The binder covered a largely helical face of Prp, a ribosomal processing cysteine protease from Bacillota. Hydrophobic side chains from neighbouring helices formed the middle of this surface, with polar and acidic residues around it and a patch of strand and loop to one side.

Target sequence: MIKATIYHNSRKQLCGYCISGHAGFAQKGEDIVCAAVSILAINTVNAIEQLTTTHFHCNANEQKGGYLKIILSDAEKGINHDTELLLKAMVMGLEDLSKEYKKYIRLNYEEV

Starting minibinder, 79 residues: GEEEEEEKEEDKRLKLADDFFPDHPDPPSVPEIVPVIFKKYRKFLRKFEDKGDRKLFSKFIIRFRKLAYKMFKRRAAAR

Predicted starting complex, target first:
Amino acid sequence: MIKATIYHNSRKQLCGYCISGHAGFAQKGEDIVCAAVSILAINTVNAIEQLTTTHFHCNANEQKGGYLKIILSDAEKGINHDTELLLKAMVMGLEDLSKEYKKYIRLNYEEV
Amino acid sequence: GEEEEEEKEEDKRLKLADDFFPDHPDPPSVPEIVPVIFKKYRKFLRKFEDKGDRKLFSKFIIRFRKLAYKMFKRRAAAR
Repeated sequence: MIKATIYHNSRKQLCGYCISGHAGFAQKGEDIVCAAVSILAINTVNAIEQLTTTHFHCNANEQKGGYLKIILSDAEKGINHDTELLLKAMVMGLEDLSKEYKKYIRLNYEEV
Repeated sequence: GEEEEEEKEEDKRLKLADDFFPDHPDPPSVPEIVPVIFKKYRKFLRKFEDKGDRKLFSKFIIRFRKLAYKMFKRRAAAR
């Protein structure tokens, strides 16, 4: 199962995310879900880096894989509009995938 | 130059995607989730009144397609 955690600040603005786990089963359906989540998560961090001036901390398990955590710097001071839009775009994709593939994705939200 | 620099950056992003989900089926057998997501993104794009927001979201969508294509192509070659 893939666990997707979306972080928000005390102002309820999106300020990061953590994607972890593997399907645990290299089956066609689960591989497709893993691929879609990976593309959304990676596209989002790259878009924030390339299209905005927002700084962030990125933690990835490059040796094993299956872990990516993004936390925007200075999230308590407010999140840039463009950056929040990019995070919302990712979340919209993840919510749709979670609804279609309920057995393979758990989506939750946490305050940081 | 510029083309070389772009290829390096794309390789870094593809490597992150590969490291995250190493088990990928052959390309002919992979159902295409990406088109389903794209339909919803395109509908959402029409709702933006601000030109800046539409442009930013469009760039996100274009980058998503490019990354998806390269990820599938790279994984197919590795098998």

All structures were computed, and effects on binding were inferred from those models rather than measured. Each variant was built on the working design, the best found up to that point, and compared with it.

The first mutation, D53→Q, lay in the binder's third helix, where the aspartate hydrogen-bonded to target H81 and packed against H81 and L85, close to the like-charged D82. Afterwards, the binder was predicted to hold the target more loosely, and the mutation was dropped. Glutamine kept only the L85 contact, suggesting that the bond to H81 outweighed any repulsion from D82.

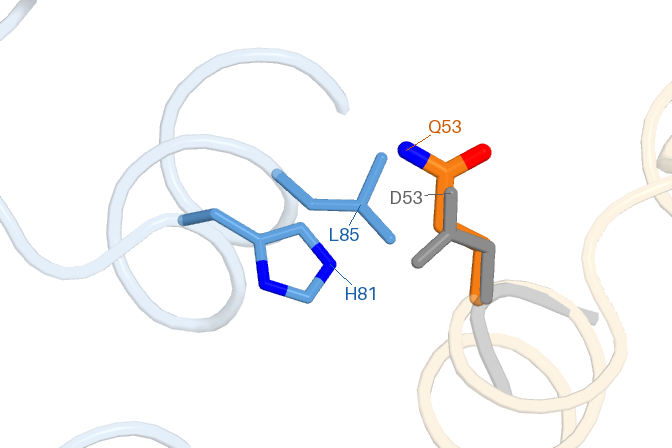
D53→Q beside target H81 and L85, with the old side chain in gray, the new one in orange and target residues in blue. The close-ups each come from a single predicted structure, whose polar contacts are dashed; a bond that most other predictions lack is treated as absent in the text.

D23→N altered a binder loop residue that only grazed target A26 and D31. The prediction showed no real change, and aspartate stayed. Asparagine packed on target A26 and hydrogen-bonded to the backbone of F25, but such exposed bonds may merely replace bonds to water.

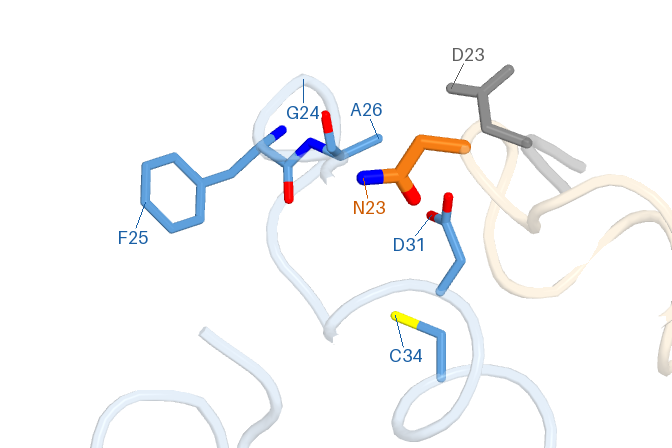
D23→N near target F25, A26 and D31.

S29→Q changed another loop residue, which had no stable contact with the target. The modelled binder ended up binding just like the working design, which was retained. Glutamine found no partner either, probably explaining the indifference.

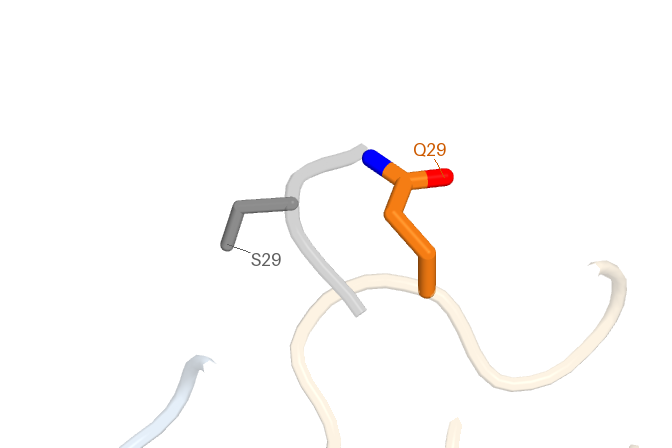
S29→Q, with the old binder laid onto the new pose and no target residue close enough to draw.

The next variant combined S29→D with F20→Y in the first helix, where phenylalanine lay against target I19, G66, Y67 and L68. Computationally, it bound comparably to the working design and was not adopted. The new aspartate brushed target I32, while tyrosine made no steady contact. The contacts do not explain why losing that packing cost so little.

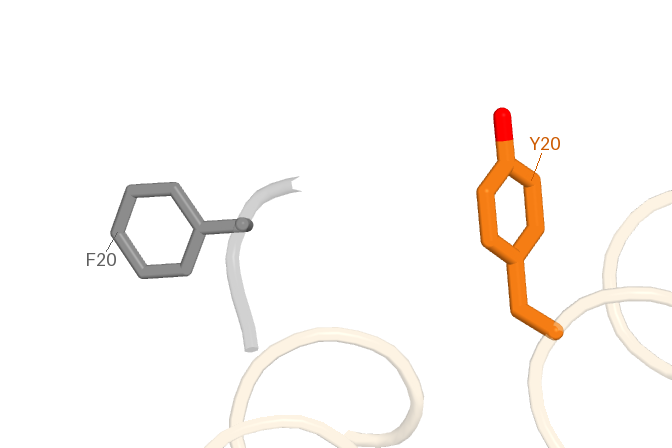
F20→Y, with the old binder laid onto the new pose and no target residue within drawing range.

R13→K replaced a first-helix arginine that packed against and hydrogen-bonded to target N46 and formed a salt bridge with E49. The complex was likely no different in strength, and arginine remained. Lysine lost target N46 but preserved the salt bridge, hinting that positive charge was the important feature.

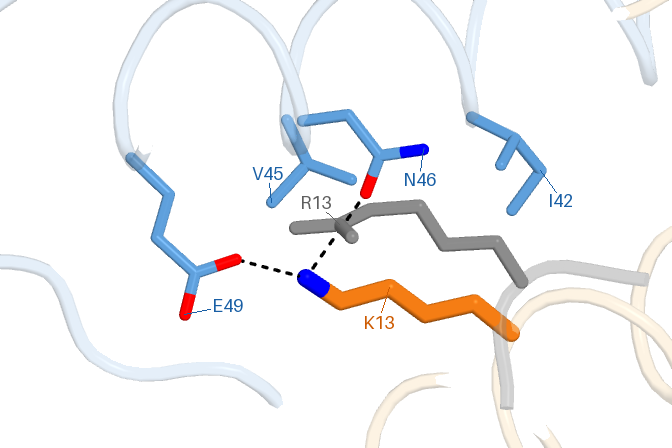
R13→K near target N46 and E49, with the old binder laid onto the new pose.

F21→L shrank a loop residue resting on target I2, C34, V37 and S38. With it, the binder was expected to bind about as tightly, and the working design stood. The pose shifted and leucine made no lasting contact, so the ring's packing appeared dispensable.

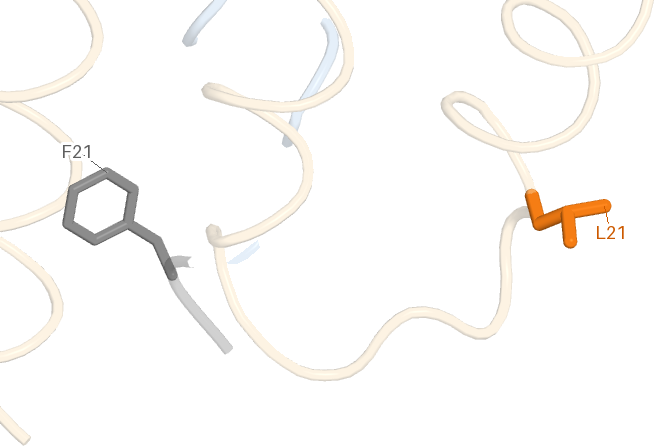
F21→L, with the old binder laid onto the new pose and no target residue near enough to show.

R63→H shortened a third-helix side chain that lay across target Q50 and L51. The variant was predicted to grip more loosely and was discarded. Histidine packed against target Q50 and hydrogen-bonded to it, but no longer reached L51. Arginine's long, flexible chain may have fitted this edge better than a rigid ring.

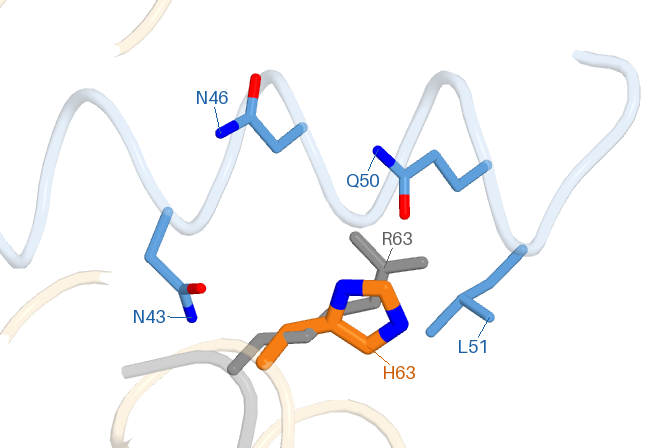
R63→H beside target Q50 and L51.

F64→Y added a hydroxyl to the neighbouring residue, which packed on target I39, L40 and N43 and made a backbone hydrogen bond with N43. The prediction was an improvement, and this variant became the working design. Tyrosine kept the same contacts, but the pose shifted: binder D19 gained a backbone-to-backbone hydrogen bond with target G66, and binder P28 settled against target D31. The benefit may have come from this reseating rather than directly from the hydroxyl.

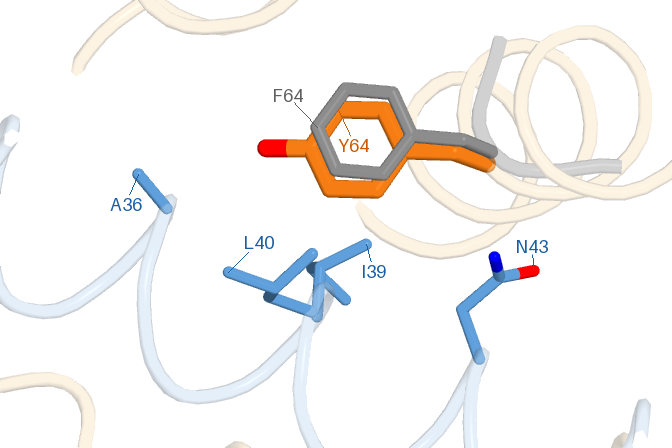
F64→Y among target A36, I39, L40 and N43.

R13→Y was made on this background, where arginine touched target V45, hydrogen-bonded to N46 and paired with E49. The model gave a weaker binder, so arginine was kept. Tyrosine packed on target I42, V45, N46 and E49 and hydrogen-bonded to E49. However, the pose moved, and binder L16 and D19 lost their contacts with target A60 and G66. A neutral ring apparently could not replace the flexible cation, even though binder K12 took up a salt bridge to target E49.

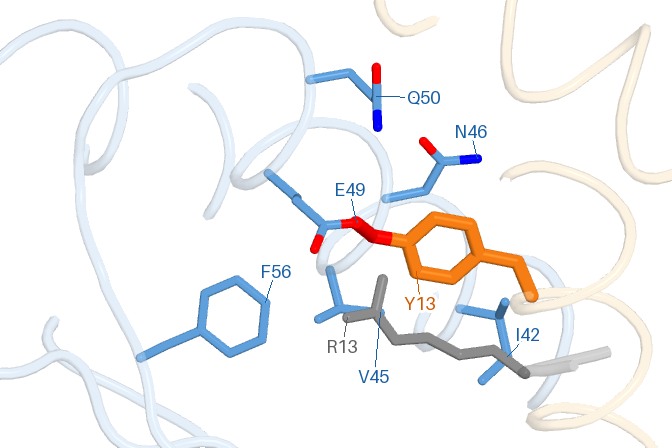
R13→Y beside target I42, V45, N46 and E49.

K40→F, in the second helix, removed a lysine that packed against target D96 and formed a salt bridge with it. Computationally, the variant bound much like the working design and was set aside. Phenylalanine scarcely reached target D96, but binder K43 formed a salt bridge there instead, which may have compensated.

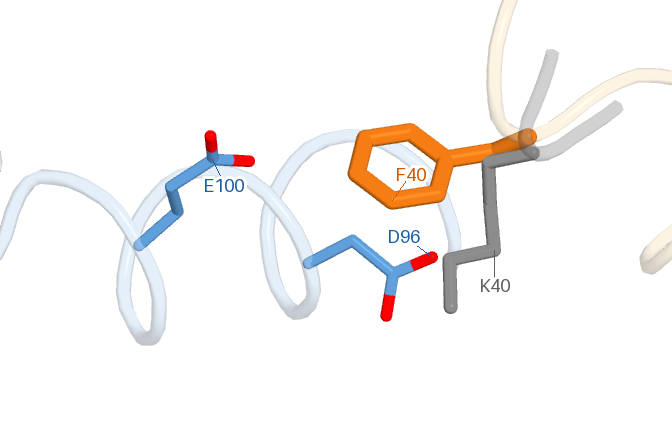
K40→F near target D96 and E100.

E6→N changed a first-helix glutamate that leaned on target Q50. The complex was likely neither tighter nor looser, and the mutation was not kept. The shorter asparagine lost the contact, which had probably contributed little.

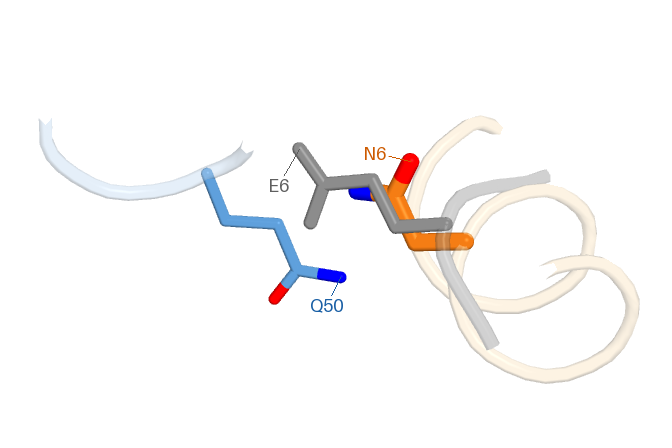
E6→N near target Q50.

D19→R and K40→R were introduced together. The aspartate bonded to target G66 through its backbone and sat near the like-charged E62, while the lysine paired with target D96. The variant was expected to bind less tightly and was rejected. Binder R19 formed a salt bridge with target E62, and binder R40 packed on target M92 and D96 and paired with E95 and D96. Yet the pose shifted, breaking the G66 bond and the bridge from binder R13 to target E49. Those losses may have outweighed the new ion pairs, though neither mutation could be blamed individually.

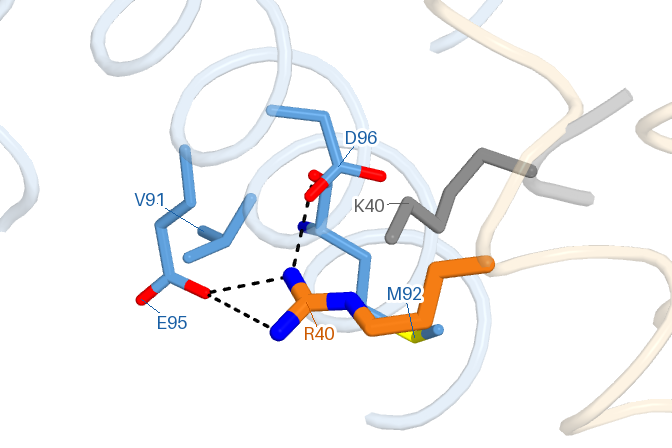
K40→R beside target M92, E95 and D96.

P28→V replaced a loop proline lying on target D31 and I32. The binder was then predicted to hold on more loosely, and proline was retained. Valine only skimmed target D31 and A35, and binder L16 and D19 again lost target A60 and G66. Proline's restricted backbone may have kept the loop and the preceding helix in place.

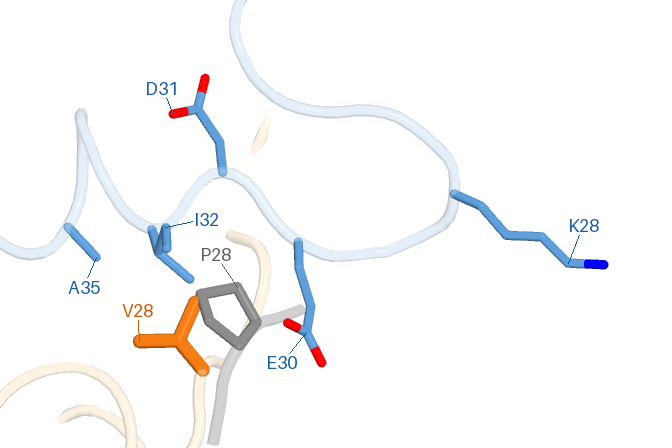
P28→V near target D31, I32 and A35.

D19→T, at the residue bonded to target G66, was paired with L56→F, at a third-helix leucine nestled among target L51, D82, L85 and L86. The prediction was a regression, leaving the working design unchanged. In a shifted pose, threonine touched target E62 without the G66 bond, and phenylalanine exchanged target L85 for T52. Either the lost bond or the bulkier ring could have been responsible.

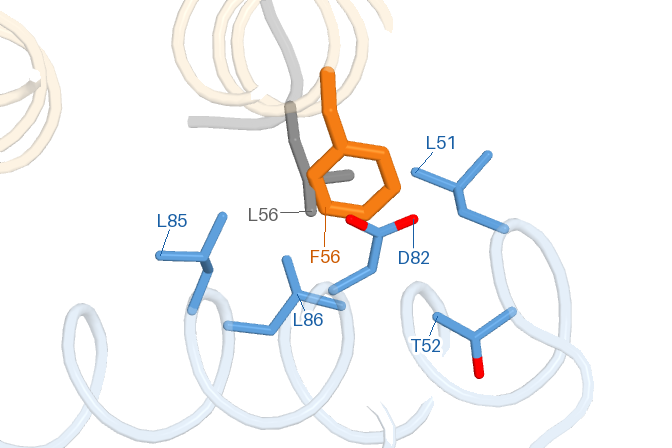
L56→F among target L51, T52, D82, L85 and L86.

D53→T and M71→F both altered the third helix, where the aspartate engaged target H81 and L85 and the methionine rested on target I39. The model yielded a far weaker binder, which was discarded. No reliable pose emerged, so new contacts could not be assigned. Losing the H81 bond would fit the glutamine result, but the larger ring at binder position 71 may also have contributed.

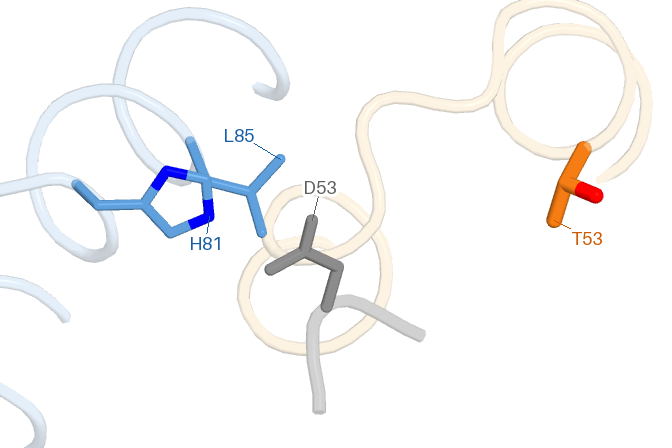
D53→T near target H81 and L85, with the variant laid onto the earlier design's pose.

R13→I and R63→L replaced arginines that contacted target V45, N46 and E49, and target Q50, respectively. Computationally, the variant bound unfavorably compared with the working design and was dropped. Isoleucine touched only target N46, while leucine packed on target A47, Q50 and L51 without arginine's hydrogen bond to Q50. Hydrophobic packing seemed a poor exchange for these polar interactions, although the individual effects were not separated.

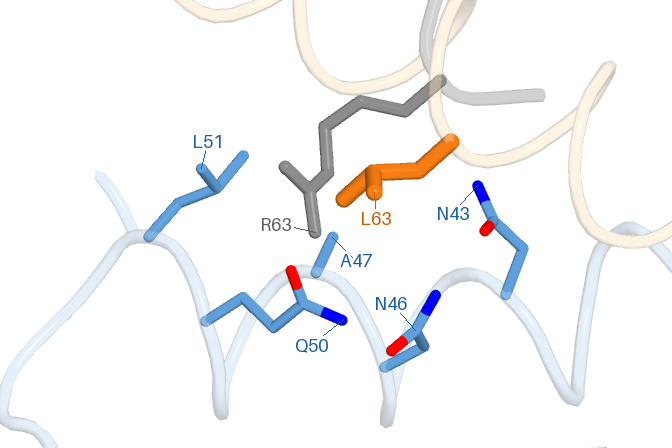
R63→L beside target A47, Q50 and L51.

E5→I and K12→E changed first-helix residues with no steady target contact. The resulting complex was likely tighter, and both mutations entered the working design. Neither new residue contacted the target consistently, so the contacts left the gain unexplained. An effect on the binder's own helix was possible, but could not be credited to either mutation alone.

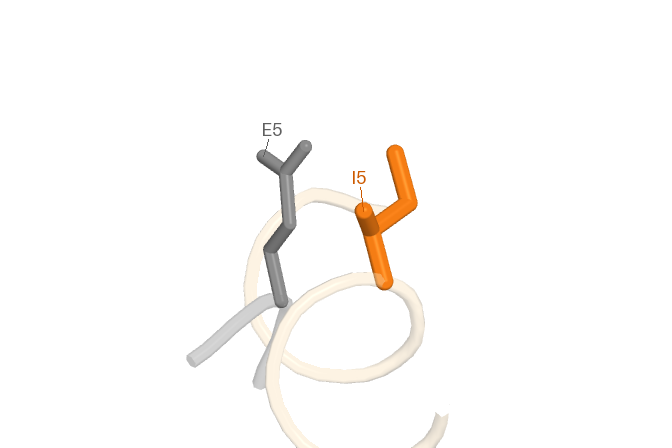
E5→I, with no target residue close enough to draw.

R13→Y was then tested in this design, where arginine still engaged target V45, N46 and E49. The binder was expected to bind far less tightly, and arginine stayed. Tyrosine again spread over target I42, V45, N46 and E49, hydrogen-bonding to E49, as the pose shifted and the contacts with A60 and G66 disappeared. With glutamate at binder position 12, the earlier substitute salt bridge was unavailable, which may explain the larger penalty.

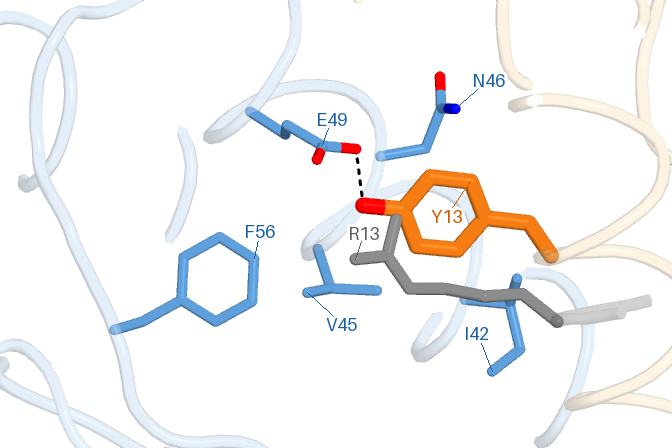
R13→Y in the design carrying E5→I and K12→E, beside target I42, V45, N46 and E49.

The best design overall carried E5→I, K12→E and F64→Y. It was predicted to bind far better than the starting design, with a confidently modelled interface.

Final sequence: GEEEIEEKEEDERLKLADDFFPDHPDPPSVPEIVPVIFKKYRKFLRKFEDKGDRKLFSKFIIRYRKLAYKMFKRRAAAR

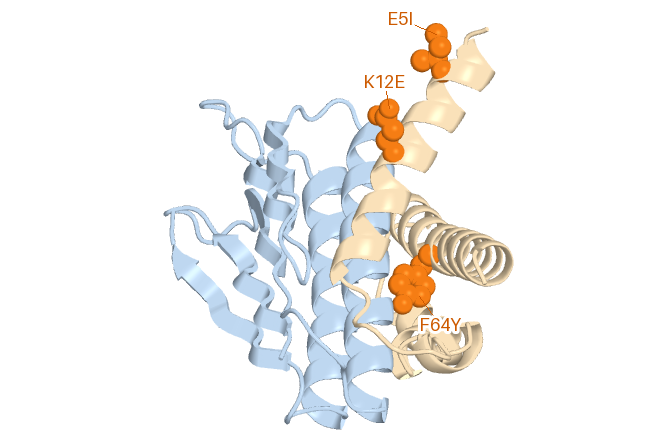
The final complex, with the target in pale blue, the binder in pale orange and side chains that differ from the start as orange spheres.

For this target, the predictions favored a hydrophobic third helix, with binder L56, F57, F60, Y64, L67, A68 and M71 covering the surface around target I39, L40, N43, L85, L86 and A89. Tyrosine was preferred to phenylalanine at binder position 64, while most of this core was never varied alone. Around it, the models favored a flexible cation at binder position 13 facing target E49, aspartate at 53 bonding to target H81, arginine at 63 beside target Q50, and proline at 28 against target D31 and I32. Binder positions 6, 20, 21, 23, 29 and 40 tolerated at least one substitution without predicted gain. The predictions argued against neutral replacements for binder R13, and against gaining extra packing or salt bridges at the price of displacing the first helix from target A60 and G66.